# Mutating a minibinder against a Salinimonas DsrE family protein

The starting design was a 94-residue minibinder, modelled with its first and third helices and a loop resting against the target, a DsrE family protein from Salinimonas. All structures and outcomes here were computed, and none was confirmed by experiment.

Target sequence: MARILVRFTQSPYQGSKAIDGVDFAMAATNYGHQVSALFEGNAVWMWQDDQHPPEGVKNLRKKLNALALFEVEPCYISRSAMSRLQVDIQSDQCVVIDSPGIVALLKQADHVVTF

Starting design: PTEEELEEEEMIFLAKRVKVIRSFAKRMKARLLDNTFPFELKDQDKVIELIDELLDLVDEFDPDEMDLKEQRKAMKKIEKQLKKLFKKILASVN

Co-folded model of the target and the binder:
């Protein structure tokens, strides 16, 4: 069993990276790995309610609800990124994490995959 | 909940799992072919081969034509192939 940290860094709907990362994380957990997620930088916007996806693109906020179903947990969200962007995410699915905690996560993971 | 209700719930969950696996496989293959996957793989041709084999197994999963016992068996094959695929992908990370 390997500990995988899927790290998200890009705004939602800016290309396909956010969606690709969510699918990657969910597929990885189905097969004996421990998968957690970290949302840094502009990726904190992925958790904002009331998203308005581009035409023909699925609502990414709704897709994030599936993470818990497929045991992608914990979902960590950067305190400093939320503060800098003035975003206050109020989801019981997220664990707020500071910079020392992020360093610890990166050191503890067997694999870090960044999207 | 009755035994029938529990089995129906499991079949719904398995269908959702297959949809997630299909979406992942198609997206990863597309990102490899257009060179937009976020990291380089040591053996991209092998990974694409494993993805294509995974998609073949996923395409055999038909919840309208399979009972739960058949779905469980098909899912085990899919899980085994995913394990091979992720082992190859993760060898390239870092």
């Amino acid at each position: 069993m390997a500990r995988i940290l899927v790290r998200f860094t890009q705004s939602p709907y800016q290309g396909s990276k956010a969606i690709d990362g969510v699918d990657f994380a969910m597929a990885a957990t189905n097969y004996g790995h421990q998968v957690s997620a970290l949302f840094e930088g502009n990726a904190v916007w992925m958790w904002q309610d009331d998203q308005h996806p581009p035409e023909g693109v699925k609502n990414l906020r709704k897709k994030l609800n599936a993470l818990a179903l497929f045991e992608v947990e914990p979902c960590y969200i950067s305190r400093s990124a939320m503060s800098r962007l003035q975003v206050d995410i109020q989801s019981d699915q997220c664990v707020v994490i500071d910079s020392p905690g992020i360093v610890a996560l990166l050191k503890q993971a067997d694999h870090v995959v960044t999207f | 909940p009755t035994e029938e209700e529990l089995e129906e719930e499991e079949m719904i969950f398995l269908a959702k799992r297959v949809k997630v696996i299909r979406s992942f496989a198609k997206r990863m293959k597309a990102r490899l072919l257009d060179n937009t996957f976020p990291f380089e793989l040591k053996d991209q041709d092998k990974v694409i081969e494993l993805i294509d084999e995974l998609l073949d197994l996923v395409d055999e999963f038909d919840p309208d034509e399979m009972d739960l016992k058949e779905q469980r068996k098909a899912m085990k094959k899919i899980e085994k192939q995913l394990k091979k695929l992720f082992k190859k992908i993760l060898a390239s990370v870092n």

On binder helix 1, F13, R17 and V20 covered a nonpolar patch formed by target M26, L69 and F70. Binder F24 lay against target D23, F24 and A27, while binder S23, R27 and R31 met the acidic target pair D20 and D23. On helix 3, F86 reached target F24, A27 and A28, and L90 touched target I4 and H111. Binder loop residues P38 and F39 rested on a target strand at F115 and V113.

Each candidate changed the working design, meaning the best design so far, and was compared with it.

## Candidate 1: position 17

Predicted affinity fell sharply with R to S at position 17, in helix 1. The arginine had leaned on target F70, and the serine variant could not be placed reliably on the target. Serine has neither arginine's reach nor its charged tip, and either loss may have mattered.

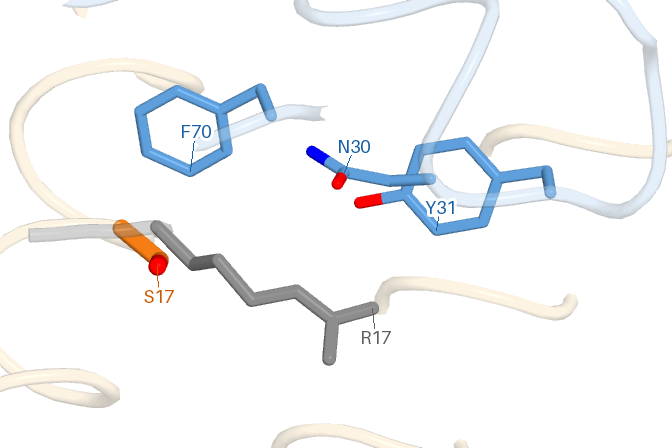
R to S at position 17, overlaid on the earlier pose, with the old side chain gray, the new one orange and target N30, Y31 and F70 blue. Here and below, any dashes link polar atoms that lie close in one sampled model; the text counts only contacts that most of the models share.

## Candidate 2: position 31

R to H at position 31, further along helix 1, was predicted to be very harmful. The arginine had formed a salt bridge with target D20, and no trustworthy binding mode emerged without it. Histidine is shorter and mostly uncharged at neutral pH, so it was probably a poor partner for the aspartate.

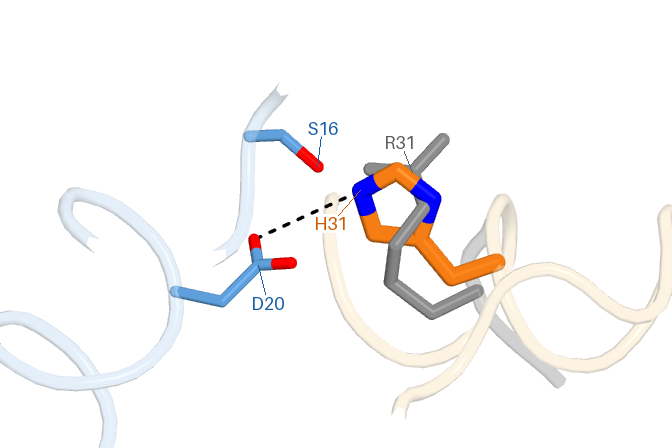
R to H at position 31, beside target S16 and D20.

## Candidate 3: position 24

With F to L at position 24, the design was expected to be a much weaker binder. This helix 1 phenylalanine had nestled against target D23, F24 and A27, whereas leucine left the binder's placement uncertain. Both residues are hydrophobic, which suggests that the ring's size and flat shape mattered.

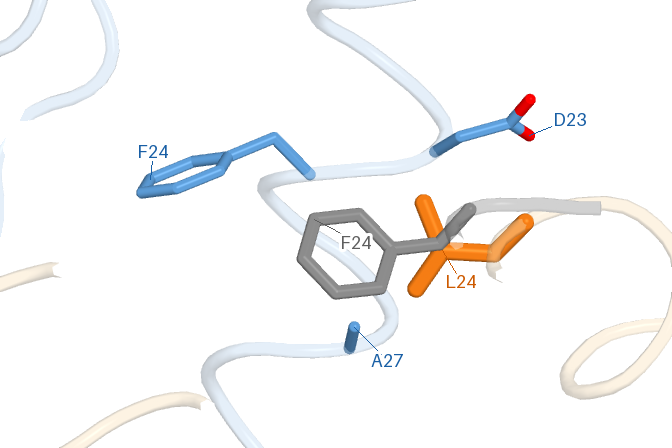
F to L at position 24, with target D23, F24 and A27.

## Candidate 4: position 90

Predicted affinity rose with L to F at position 90, in helix 3. Phenylalanine kept leucine's contacts with target I4 and H111 and also reached target F24 and V113, although binder I89 lost touch with target F24. The larger ring seems to have better filled the space between the target's helix and strands. F90 was carried forward in the working design.

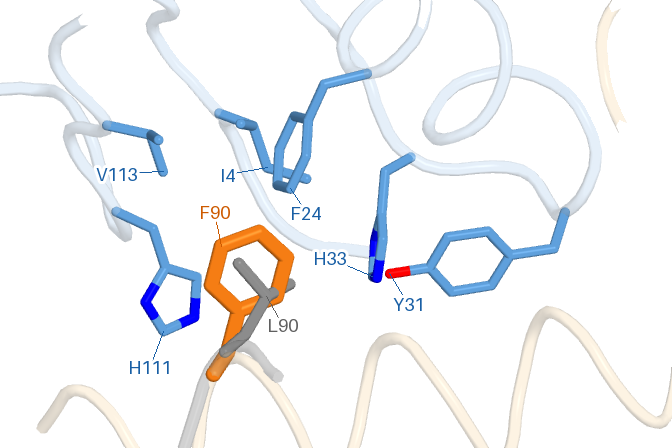
L to F at position 90, among target I4, F24, Y31, H33, H111 and V113.

## Candidate 5: position 82

L to W at position 82, in helix 3, gave a far lower predicted affinity. The leucine had sat against target N30, and the tryptophan variant yielded no dependable complex. Its bulky double ring may not have fitted, though there were no reliable contacts to confirm this.

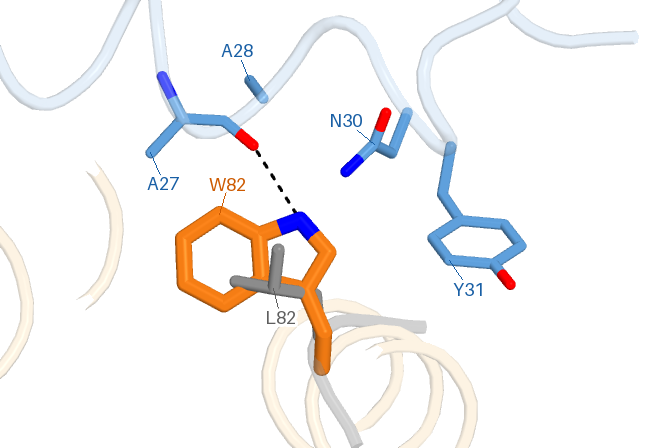
L to W at position 82, near target A27, A28, N30 and Y31.

## Candidate 6: position 17

The mutation R to M at position 17 was predicted to be highly harmful. In the working design, the arginine both touched target F70 and hydrogen-bonded to target N30. Methionine still reached both residues but made no such bond. Together with the serine result, this suggests that the site needed arginine's polar, charged end and that length alone was insufficient.

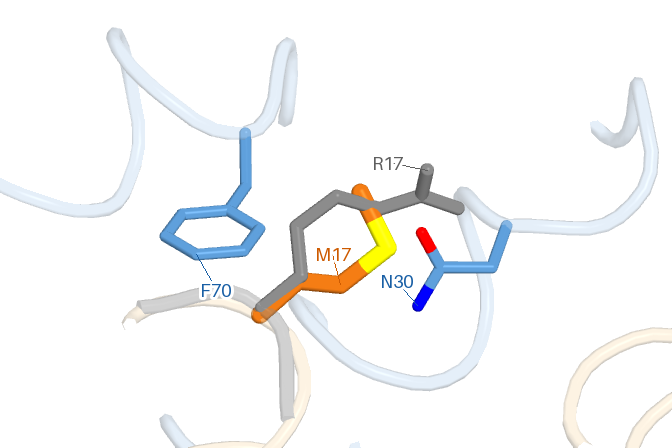
R to M at position 17, with target N30 and F70.

## Candidate 7: position 90

Changing F to Y at position 90 made predicted affinity fall steeply. The phenylalanine had been lodged among target I4, F24, H111 and V113, and with tyrosine the binder had no well-defined placement. The added hydroxyl may have crowded this largely nonpolar pocket or lacked a hydrogen-bond partner there.

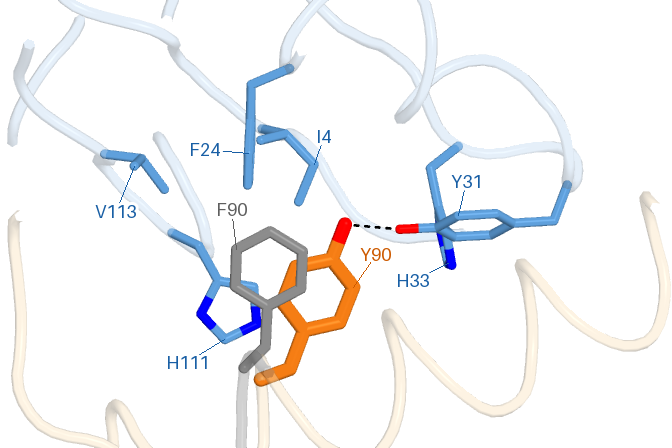
F to Y at position 90, among target I4, F24, Y31, H33, H111 and V113.

## Candidate 8: position 86

F to Y at position 86, in helix 3, was expected to make a weaker binder. Tyrosine stayed against target F24, A27 and A28 and hydrogen-bonded to the target backbone at F24 and A28, but it lost the contact with target Y31. The new bonds apparently did not repay the lost packing and the cost of taking a hydroxyl out of water.

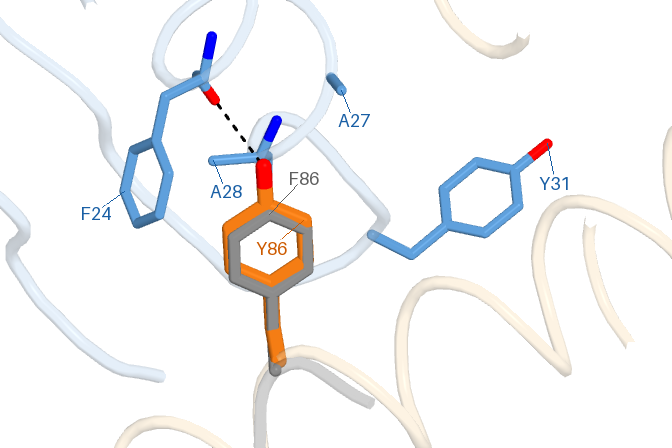
F to Y at position 86, with target F24, A27, A28 and Y31.

## Candidate 9: position 38

In the binder's loop, P to A at position 38 was predicted to be helpful. Alanine touched target F115, as proline had. The gains came elsewhere: binder F37 and F39 now also met target F115, and binder I89 regained target F24. Removing proline's backbone constraint may have let the neighbouring rings settle onto the target. A38 joined F90 in the working design.

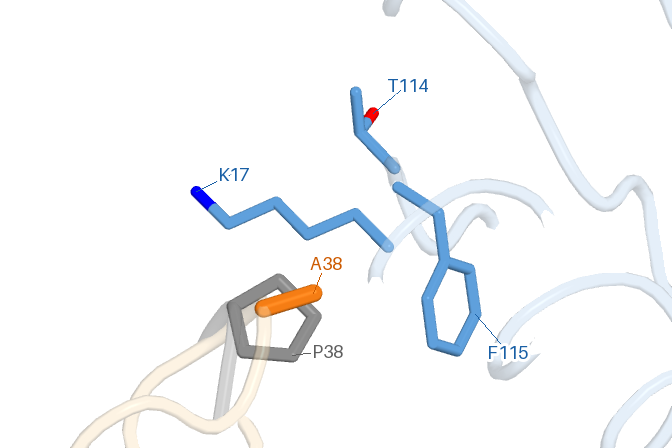
P to A at position 38, near target K17, T114 and F115.

## Candidate 10: position 24

F to L at position 24 was tried on the updated working design, and predicted affinity was again far lower. This time the contacts could be read: leucine kept target D23 and A27 but missed target F24. Along helix 1, F13 lost target F70, I21 lost target N30, and S23 lost its hydrogen bond to target D23. A new hydrogen bond from binder R31 to target S16 did not compensate. Contact between the two phenylalanines probably helped seat the whole helix.

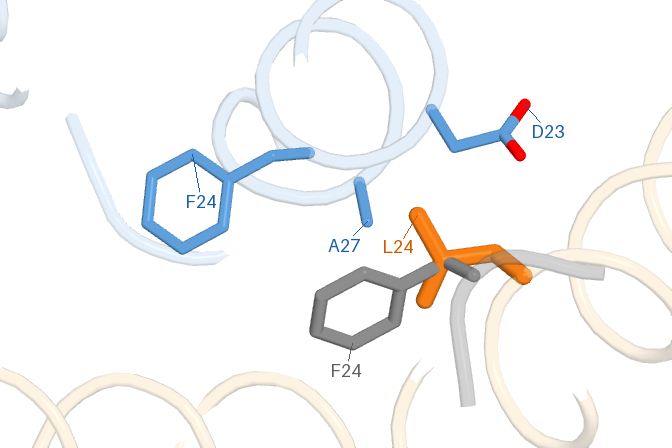
F to L at position 24, beside target D23, F24 and A27.

## Candidate 11: position 74

Predicted affinity held about level with A to Q at position 74. Neither side chain made a lasting contact with the target from this part of helix 3, which probably explains the indifference. The working design kept alanine.

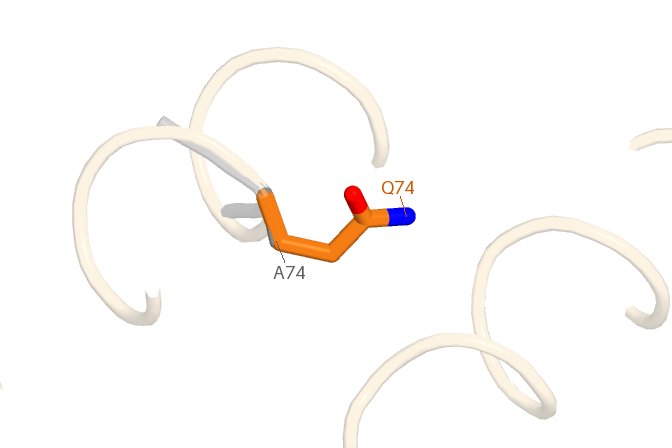
A to Q at position 74, with no target residue close enough to draw.

## Candidate 12: position 24

A much weaker binder was expected from F to Y at position 24. The binder adopted a different pose, in which tyrosine left target D23, F24 and A27 to lie against target T29 and N30, hydrogen-bonding to the threonine. The original site may have had no room for a hydroxyl, so an aromatic ring was not enough by itself.

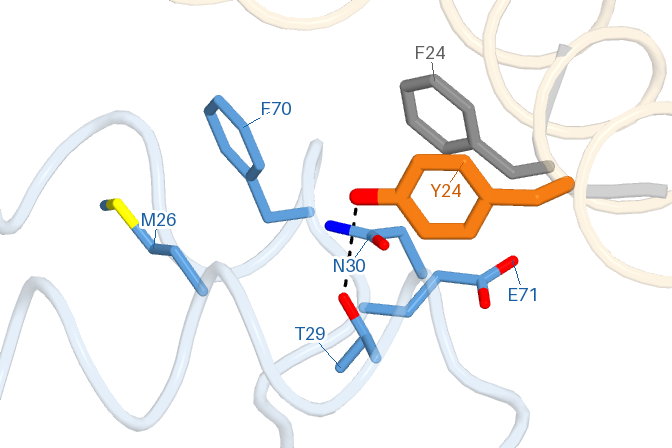
F to Y at position 24, with the old binder overlaid on the new pose near target M26, T29, N30, F70 and E71.

## Candidate 13: position 83

K to V at position 83, in helix 3, was predicted to be harmless, with no real gain. Lysine had rested on target Y31, while the shorter valine only grazed target N30 and Y31. The lysine's contact therefore seemed to contribute little, and the mutation was not kept.

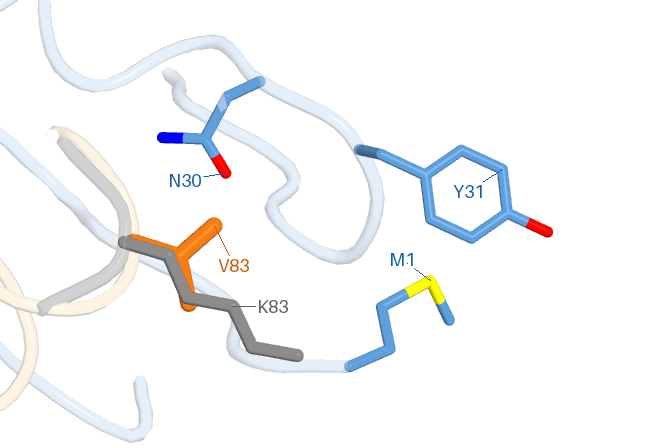
K to V at position 83, near target M1, N30 and Y31.

## Candidate 14: position 90

Predicted affinity fell heavily after F to Q at position 90. The binder took up another pose, with glutamine touching target M26 and hydrogen-bonding to target K63, away from the pocket at target I4, F24, H111 and V113. As with tyrosine, a polar group appeared ill suited to that pocket.

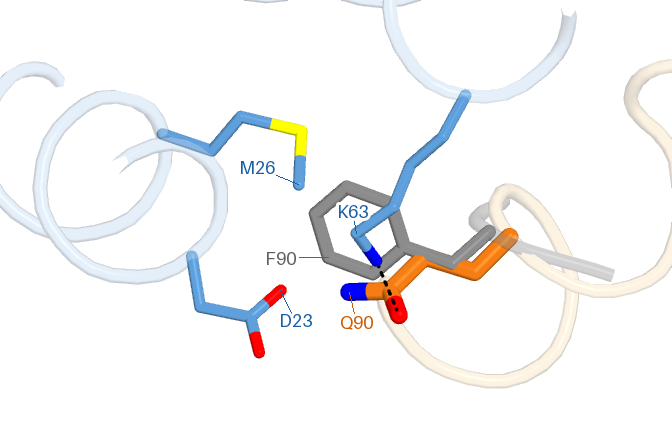
F to Q at position 90, with the old binder overlaid on the new pose near target D23, M26 and K63.

## Candidate 15: position 38

A to D at position 38 was predicted to be strongly harmful. Alanine had touched target F115, but aspartate found no consistent partner and the binder shifted. Binder F37 came away from target F24 and F115, and binder I21 from target N30. A negative charge probably disrupted the loop's packing against this aromatic surface.

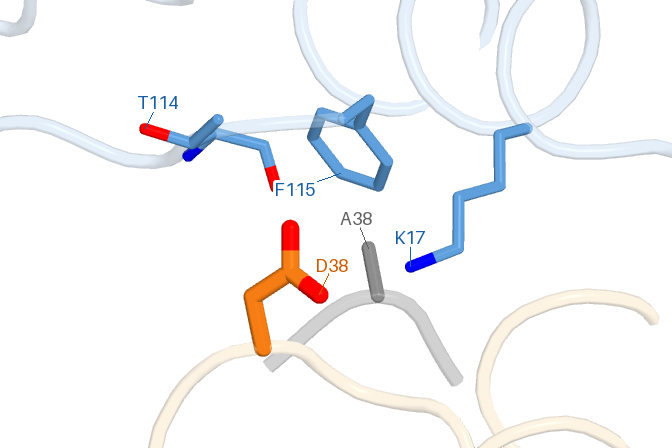
A to D at position 38, near target K17, T114 and F115.

## Candidate 16: position 23

S to Y at position 23, in helix 1, left predicted affinity essentially unchanged. Serine's hydrogen bond to target D23 disappeared, and tyrosine merely brushed target D23 and K58. Meanwhile, binder R31 gained a hydrogen bond to target S16 and recovered the salt bridge to target D20 seen in the starting design. These changes may have cancelled out, and serine stayed.

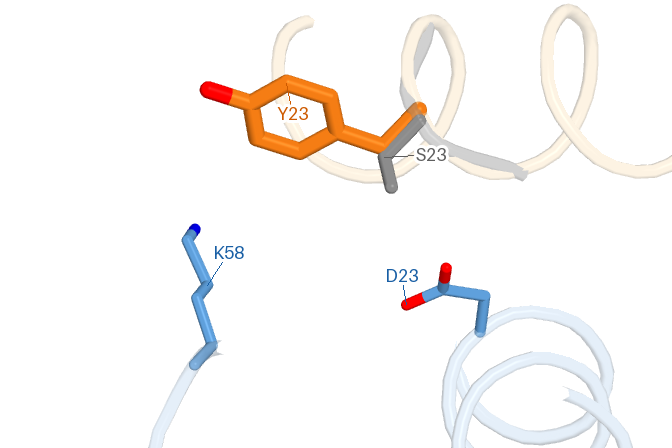
S to Y at position 23, beside target D23 and K58.

## Candidate 17: position 86

Predicted affinity was lower with F to I at position 86. Phenylalanine had spanned target F24, A27, A28 and Y31, of which isoleucine reached only A28. Binder I21, F37 and K83 also lost their respective contacts with target N30, F24 and Y31. The smaller, branched side chain seemed unable to cover this broad patch.

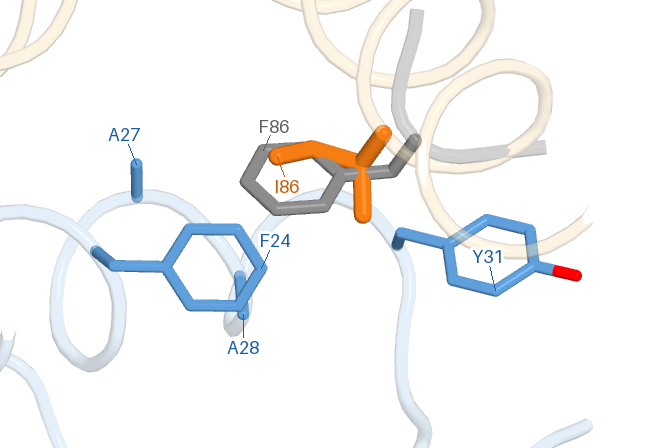
F to I at position 86, with target F24, A27, A28 and Y31.

## The final design

The best design overall came from candidate 9 and combined L to F at position 90 with P to A at position 38. Its predicted affinity was far higher than the starting design's, and its interface was modelled with confidence.

Final design: PTEEELEEEEMIFLAKRVKVIRSFAKRMKARLLDNTFAFELKDQDKVIELIDELLDLVDEFDPDEMDLKEQRKAMKKIEKQLKKLFKKIFASVN

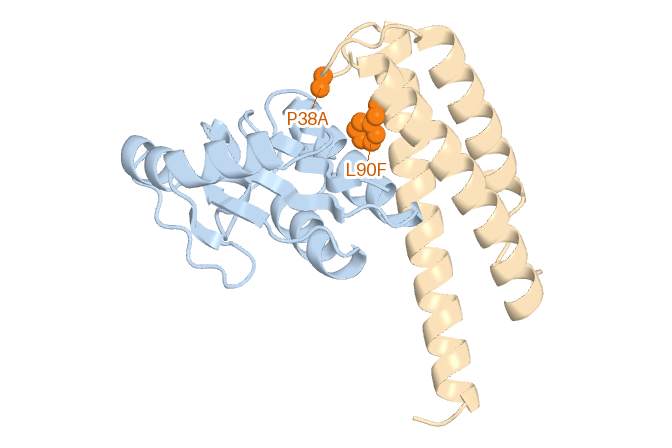
The whole final complex, with the target pale blue, the binder pale orange and the mutated side chains A38 and F90 as orange spheres.

## What this target wants from a binder

The predictions favored a cluster of binder phenylalanines around target F24. Binder F24 and F86 covered the helical surface near target A27, while F90 extended to target I4, H111 and V113. Phenylalanine outperformed both an aliphatic residue and tyrosine at each of these positions. In the loop, a small, uncharged alanine was preferred at 38, with its neighbours F37 and F39 against target F24 and F115.

On helix 1, the predictions favored arginine at 17, by target N30 and F70, and at 31, by target D20. Binder F13, V20 and R27 also lined the interface but were never varied. Positions 23, 74 and 83 each tolerated the one substitution tried.

The predictions argued against shrinking the phenylalanines at 24, 86 and 90 or putting polar groups there, even ones that formed new hydrogen bonds. They also disfavored aspartate at 38, tryptophan at 82, and shorter, uncharged replacements for the arginines at 17 and 31.